# Changes to a minibinder for a nuclear transport factor 2 family protein

The target is a nuclear transport factor 2 family protein from Polaromonas sp.

Target sequence: MTPNMTPHALWTRYAGIWSADPATRASELQACLHEDCSYSDVNGQLVGQAALSAYMGGFQGAMSGAQFHILSAAEHHGRSLSVWELRGTGNAVLQSGKSFAALSPDGRLQHITGFFDSAIEAAR

Starting binder sequence: SLEEIKKEAEEVVEKLIKELGKPESAFPWLYQAYLNIVKTGRSSPKSAEEFKEIIREMEEEANQ

A model of the two together, with the target as the first chain:
């Protein structure tokens, strides 16, 4: 199950878990993330796939129908960055941000940090 | 001020969550969506009803 995916494809698959059927969430997490993973954003820090799965469930309950879209991605030296938008059912941008990850040796996301643009000082 | 906006965000989002019957786990996501509205230069929502109205306006603009 080692991904042979471009950075954009990997982040897009991972982003899809946030709005996917809960029944498929565990298998998709295993496909996208190393089992020794962590996740953090402005709301908190989590360790392990089970904790992240629960957090995704809270998102789905809060933001019914909203989906993350990956606008761009890059990688170098075992690290990857994605730029994303959270879009509502009518495609309004409800949030935007950047997520950074360390990649595991087999190319899965491992230690993910998300930065919401609303929580970052804007350069204007 | 930013502190006034954050305080109002907490109040508006808490009320919206109760109106929609959502669990407390919804708070962080709706709170950040509130802050995003302000960051994009729109008026800060003063009520749960205004919050929903602004989201609807954003959806209309996205579909033009």
């Amino acid at each position: 199950m080692t991904p042979n995916m471009t950075p954009h494809a990997l982040w897009t698959r991972y982003a899809g878990i946030w709005s996917a059927d809960p029944a498929t969430r565990a298998s998709e997490l295993q496909a996208c993330l190393h089992e020794d993973c962590s996740y953090s954003d402005v709301n908190g820090q989590l360790v392990g796939q089970a904790a992240l799965s629960a957090y995704m469930g809270g998102f789905q309950g809060a933001m019914s129908g909203a989906q993350f879209h990956i606008l761009s991605a890059a990688e170098h030296h075992g690290r990857s960055l994605s730029v994303w938008e959270l879009r509502g059912t009518g495609n309004a941008v409800l949030q935007s941000g950047k997520s950074f990850a360390a990649l595991s040796p087999d190319g899965r996301l491992q230690h993910i940090t998300g930065f919401f643009d609303s929580a970052i000082e804007a350069a204007r | 001020s930013l502190e006034e906006i954050k305080k109002e965000a907490e109040e508006v989002v808490e009320k919206l969550i109760k109106e929609l019957g959502k669990p407390e786990s919804a708070f962080p996501w709706l709170y950040q969506a509130y802050l995003n509205i302000v960051k994009t230069g729109r008026s800060s929502p003063k009520s749960a009803e205004e919050f929903k109205e602004i989201i609807r306006e954003m959806e209309e603009e996205a579909n033009q």

All structures and shifts in binding come from a computational model that evaluates predicted interfaces, not from measurement.

## L30A/I55L

L30A/I55L gives a poorer predicted binder than the starting sequence, which remains the parent. On the binder's second helix, the short A30 loses the packing of L30 against target M63, a plausible cost. Position 55, on the third helix, only grazes target L94 with either side chain. Binder N36 and N63 also lose hydrogen bonds to the target backbone.

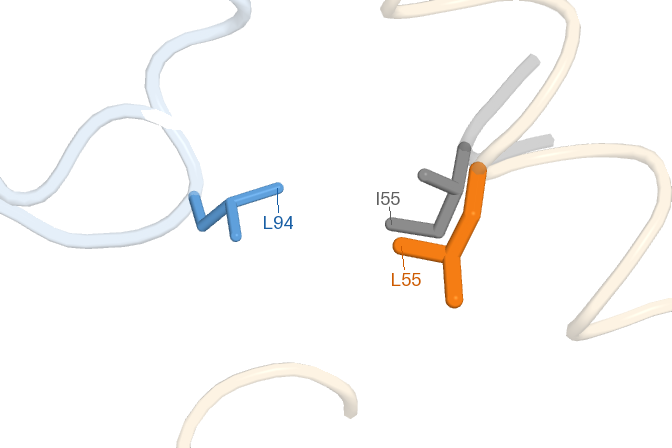
I55L beside target L94, with the old side chain gray, the new one orange and target residues blue. Each close-up shows one of several predicted models, with close polar atoms joined by dashes; some don't hold up in repeat predictions, and the text doesn't count them.

## W29S/K39W/A62K

W29S/K39W/A62K underperforms badly in silico, and the model cannot place it reliably. In the parent sequence, W29 rests against target W18, Y55, F59, A62, M63 and F116, a hydrophobic surface that serine could hardly cover. The candidate also replaces K39, which hydrogen-bonds to the target D117 backbone, and binder A62, which touches target N91. Any of these changes could contribute.

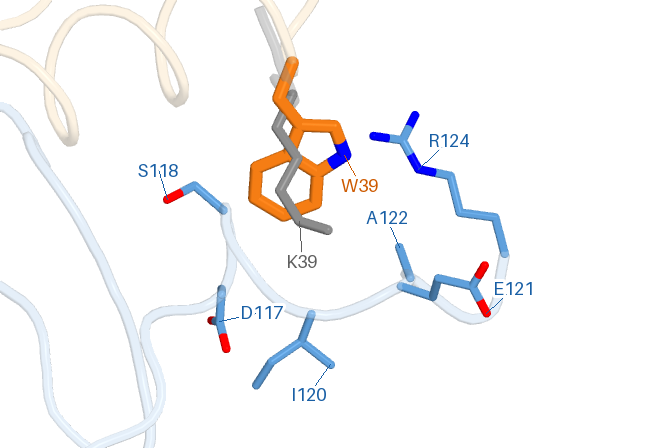
K39W overlaid on the parent pose, near target D117, S118 and I120.

## P28G/E59D

P28G/E59D is a better predicted binder and becomes the parent sequence. G28 gives up most of proline's contact with target N43. On the third helix, the shorter D59 keeps a hydrogen bond to the target A92 backbone but loses those to G90 and N91. Binder W29 newly reaches target F68, although the contacts do not clearly explain the gain.

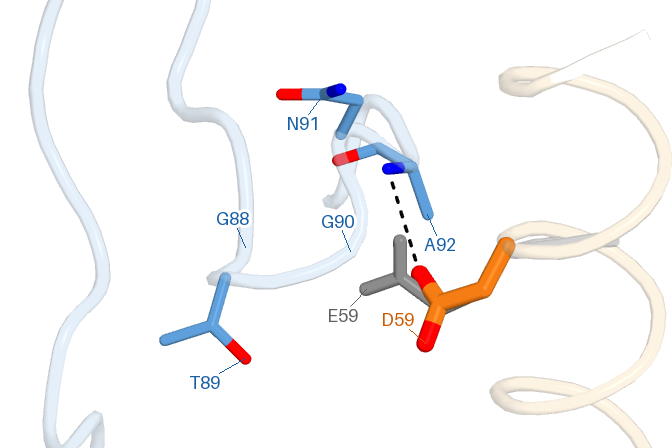
E59D beside the target loop from G88 to A92.

## A33L/N36F/D59E

By the model, A33L/N36F/D59E is far less likely to bind and is not kept. On the parent's second helix, A33 lightly brushes target M63, L94 and Q95, while N36 hydrogen-bonds to the L94 backbone. Phenylalanine cannot make that bond, and all the new side chains are larger, but without a dependable pose the cause remains open.

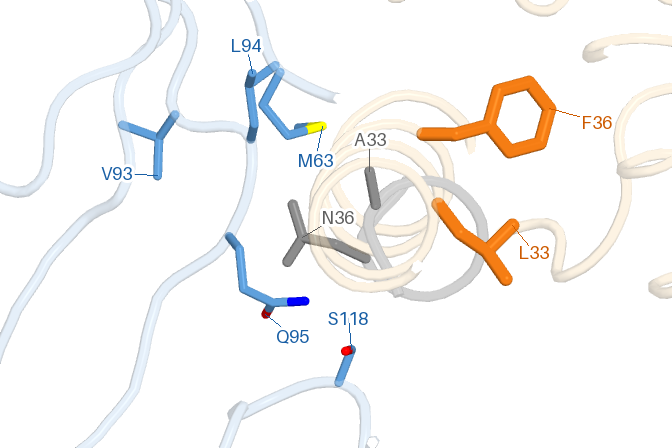
N36F and A33L overlaid on the parent pose, near target M63, L94, Q95 and S118.

## L30Y/D59E

L30Y/D59E is a much poorer predicted binder, so the parent sequence stands. Y30 loses leucine's contact with target M63 and only skims target A62, while E59 makes no lasting contact. The binder shifts, separating its A26 and W29 from target A62 and its Q32 from target V42. The bulkier tyrosine may fit poorly here, though its effect is not isolated.

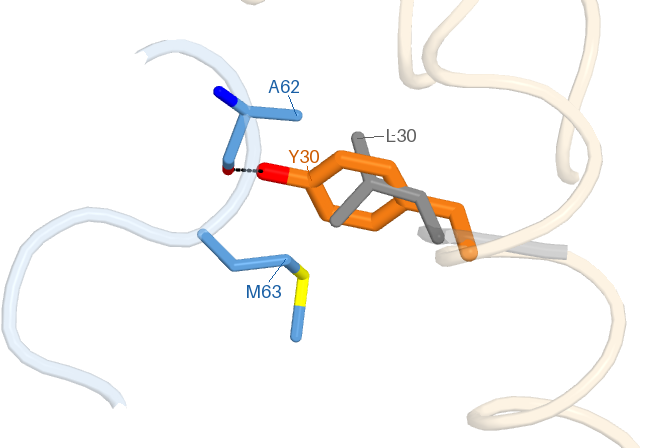
L30Y near target A62 and M63.

## N36F/K52I/D59E

N36F/K52I/D59E falls far below the parent sequence in silico and is dropped. No reliable complex emerges. Binder K52, on the third helix, has no persistent target contact to lose, so suspicion falls on the N36F/D59E pair, shared with an earlier unsuccessful candidate.

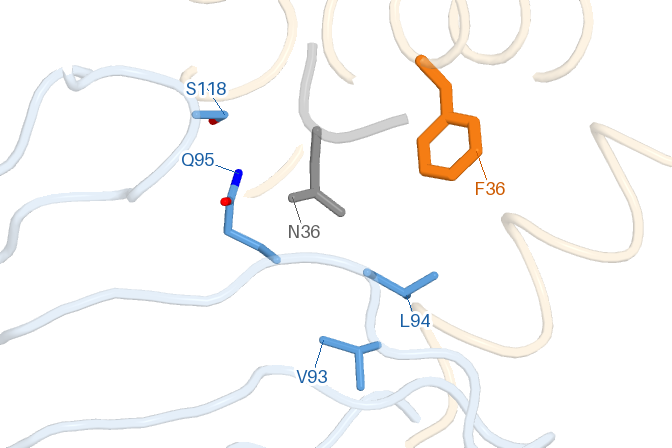
N36F overlaid on the parent pose, near target V93, L94, Q95 and S118.

## L35H/N36S

With L35H/N36S, the model finds binding much less likely and settles on no clear pose. L35, on the second helix, scarcely meets target S118 in the parent sequence. Serine at 36 may be too short to replace asparagine's packing against target L94 and Q95. Neither change is carried forward.

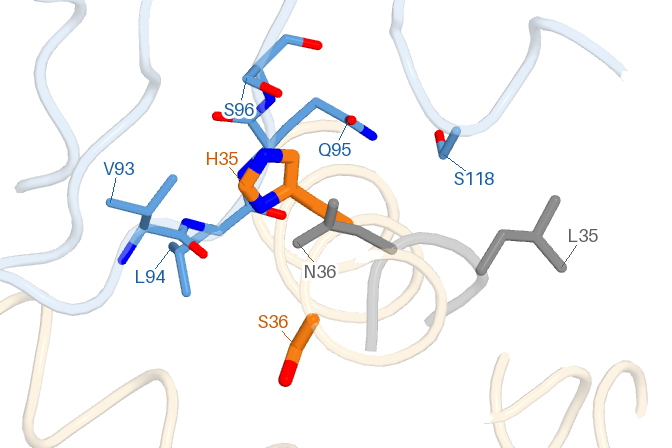
N36S and L35H overlaid on the parent pose, near target L94, Q95 and S118.

## L30Y/N36F/D59E

L30Y/N36F/D59E also underperforms by a wide margin in silico and is discarded. It alters the parent's contacts with target M63, L94 and the G90–A92 loop at once, and its placement is uncertain. Adding N36F therefore does not rescue L30Y/D59E.

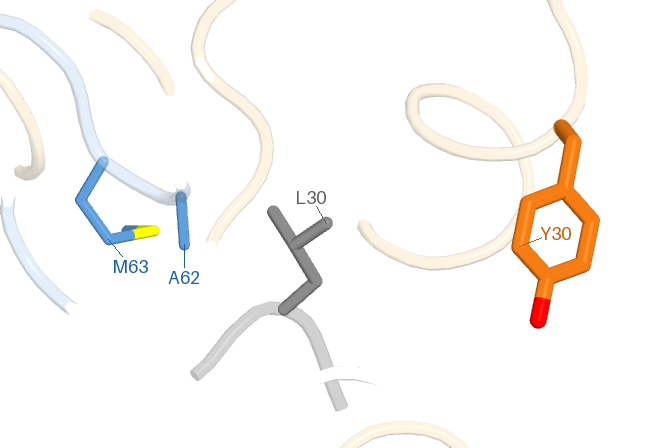
L30Y overlaid on the parent pose, near target A62 and M63.

## K22L/A33L/N36F

K22L/A33L/N36F outperforms the parent sequence in silico and replaces it. L33 packs against target M63 and L94, which alanine hardly reached. F36 trades a backbone hydrogen bond for broader contact with target V93, L94, Q95 and S118. In a binder loop, L22 loses lysine's hydrogen bond to the target G61 backbone.

The added hydrophobic packing plausibly outweighs the lost bonds. However, A33L/N36F fared badly when accompanied by D59E rather than K22L, so its value appears to depend on context.

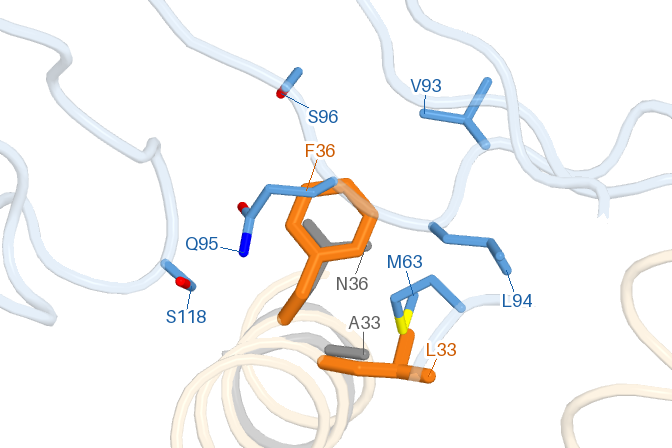
N36F and A33L beside target M63, V93, L94, Q95 and S118.

## Q32N/F36L/N63T

Q32N/F36L/N63T is a far poorer predicted binder and is set aside. On the second helix, the shorter N32 still touches target F116 but loses V42 and the hydrogen bonds to Q95 and S118. L36 retains only target L94. Near the binder's C-terminus, T63 loses the hydrogen bond to the target G90 backbone. Shorter side chains seem to leave the interface underfilled.

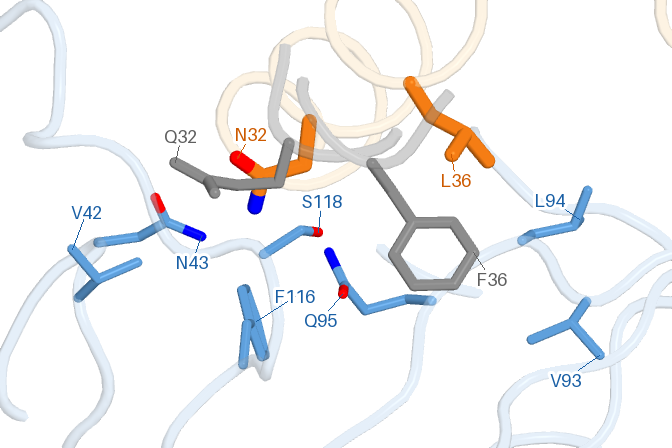
Q32N and F36L near target V42, L94, Q95, F116 and S118.

## Q32Y/F36Q/M58V

The model rates Q32Y/F36Q/M58V much less likely to bind, leaving the parent sequence in place. Y32 packs against target V42, F116 and A119 but lacks glutamine's hydrogen bonds, and the polar Q36 makes only glancing contact where phenylalanine lay. These losses probably matter more than the change at 58, a third-helix position that is peripheral before and after.

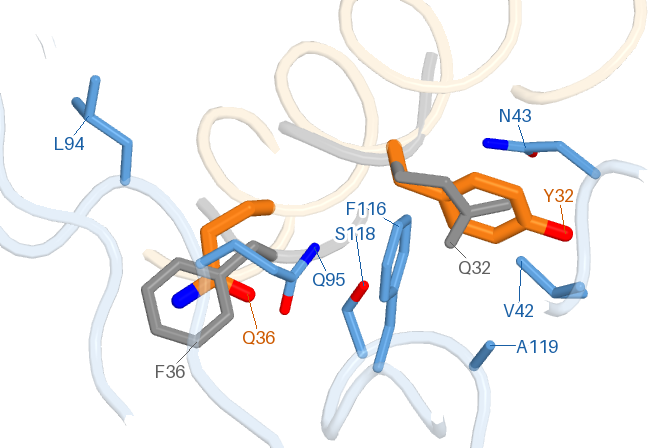
Q32Y and F36Q near target V42, L94, Q95, F116 and A119.

## G28P/R42K/D59Y

G28P/R42K/D59Y underperforms in silico and is not adopted. P28 regains target N43, and loop position 42 stays clear of the target. Where D59 touched target G90, Y59 packs against G88 and L94 and hydrogen-bonds to the S64 and G90 backbones. Binder N63 loses its own bond to G90 and W29 loses target F68, but the contacts give no clear reason for the decline.

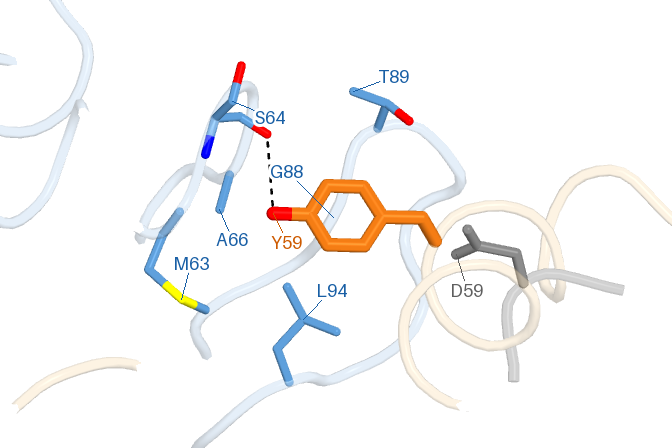
D59Y near target S64, G88 and L94, with the parent binder overlaid on the new pose.

## G28P/D59E

G28P/D59E is more likely to bind, by the model, and becomes the parent sequence. P28 again packs against target N43, while E59 hydrogen-bonds to the target backbone at T89, G90, N91 and A92. Glutamate's extra length appears to bring its carboxylate within reach of the loop's amide groups. That benefit is conditional, since the earlier D59E candidates, all carrying G28 and K22, fared poorly.

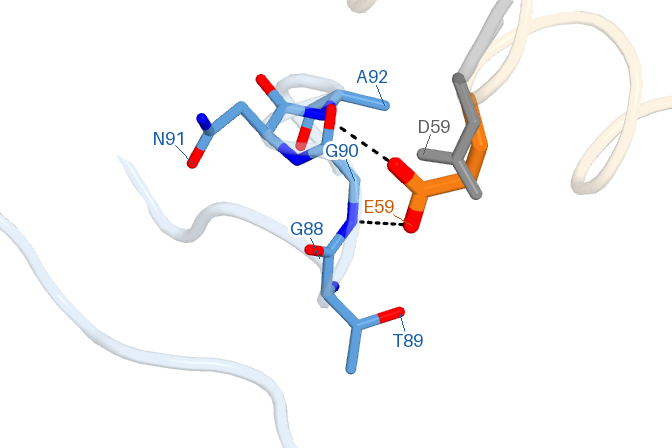
D59E beside the target loop from G88 to A92.

## L22F/K39E/N63S

L22F/K39E/N63S yields a much poorer predicted binder and is rejected. At the far end of the second helix, K39 hydrogen-bonds to the target D117 and I120 backbones, whereas E39 turns to S118 and A119. A carboxylate cannot donate bonds to backbone carbonyls as lysine can, which may explain the move. F22 gains target A62, but S63 loses the bond to target G90, and binder Q32, L33 and F36 all shed contacts.

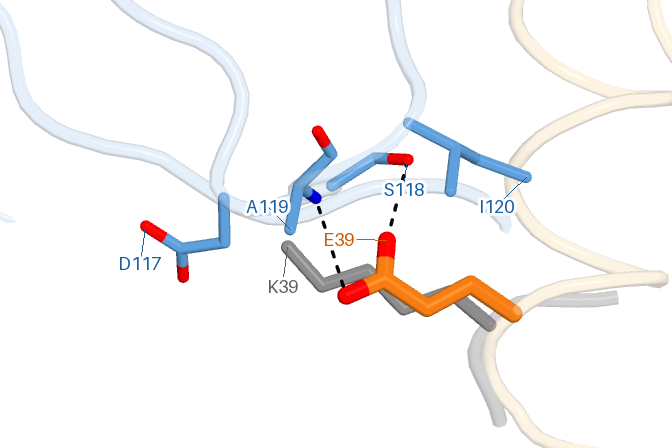
K39E near target D117, S118, A119 and I120.

## W29V/F36H

W29V/F36H performs far worse in silico, with no trustworthy pose, and the parent sequence is retained. Valine is probably too small for the surface that tryptophan covers around target W18, Y55, F59 and F116. Histidine also puts a more polar ring beside target V93 and L94, so the loss cannot be assigned to one change.

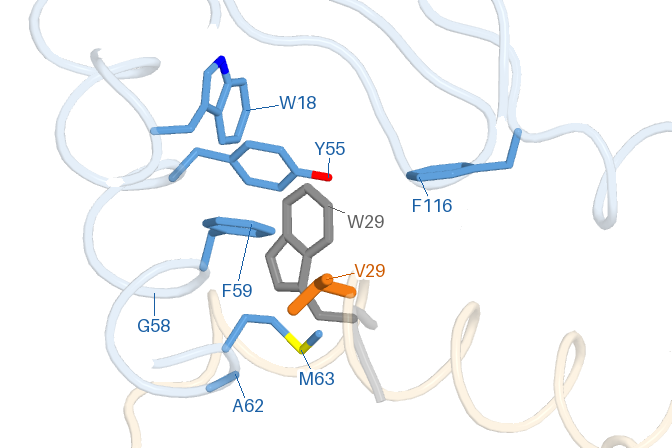
W29V with target W18, Y55, F59, M63 and F116.

## L2I/F36L

L2I/F36L is far less likely to bind, by the model, and is not kept. Position 2, on the first helix, goes from no stable contact to brushing target I120 and E121. L36 keeps target L94, Q95 and S118 but loses V93, and binder W29, L33 and K39 each lose some packing. F36L is the likelier cause, suggesting that leucine cannot substitute for the flat ring.

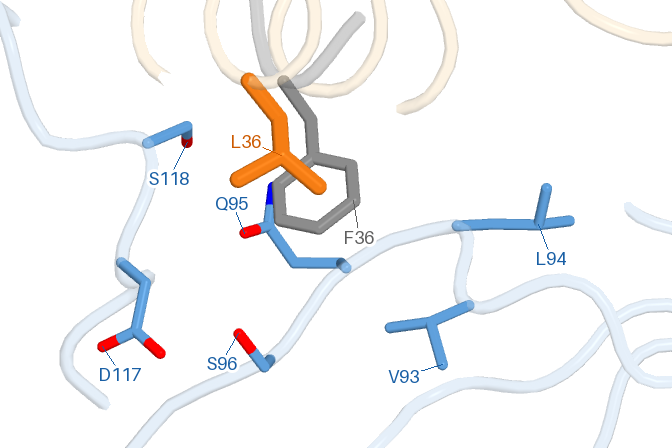
F36L near target V93, L94, Q95 and S118.

## P28M/F36N

P28M/F36N is a substantially poorer predicted binder, and the parent sequence stays. M28 touches target N43 as proline does. N36 recovers the hydrogen bond to the target L94 backbone but loses packing against V93 and L94, while binder K39 loses its bond to target I120. The polar bond seems a poor exchange for aromatic packing.

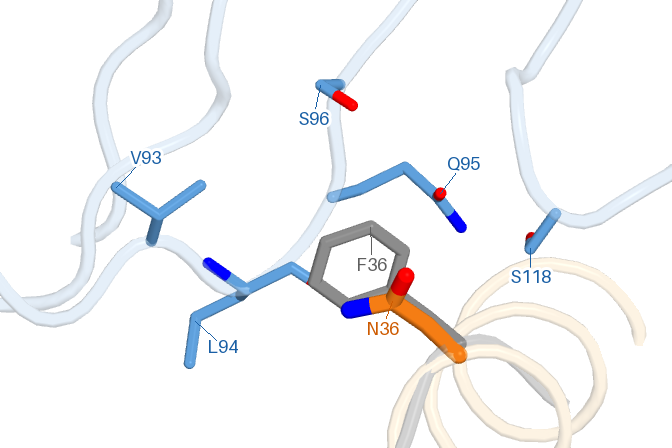
F36N near target V93, L94, Q95 and S118.

## Final design and target preferences

The best design comes from the G28P/D59E candidate. Those changes restore the starting residues, so it differs from the start only by K22L/A33L/N36F. It is a far better predicted binder than the starting sequence, and its interface is modelled with confidence.

Final binder sequence: SLEEIKKEAEEVVEKLIKELGLPESAFPWLYQLYLFIVKTGRSSPKSAEEFKEIIREMEEEANQ

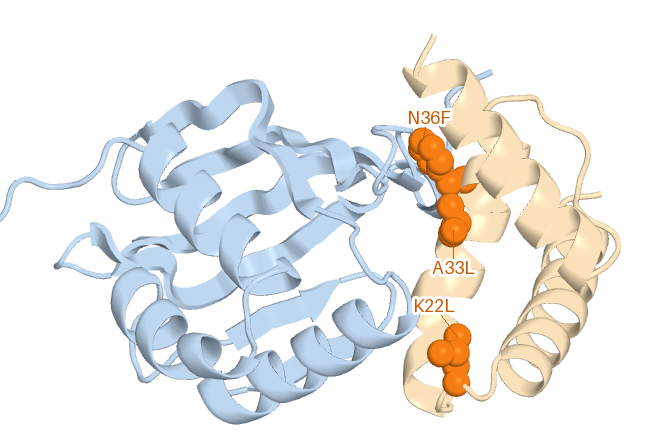
The final complex, with the target pale blue, the binder pale orange and side chains that differ from the start as orange spheres.

The predictions favor a hydrophobic face on the binder's second helix. W29 covers target W18, Y55, F59 and F116, L33 meets target M63 and L94, and F36 lies across target V93 to Q95. L22 accompanies these residues but makes little contact itself.

Around this core, the predictions favor polar side chains of suitable reach. Binder Q32 bonds to target S118, K39 to the D117 and I120 backbones, and E59 and N63 to the loop around target G90. E59 is favored with P28 and the K22L/A33L/N36F set, but not in every background.

The predictions disfavor small residues at binder position 29, alanine or tyrosine at 30, leucine or polar residues in place of F36, and replacement of Q32, K39 or N63. Every candidate combines changes, so these single-position preferences remain inferences.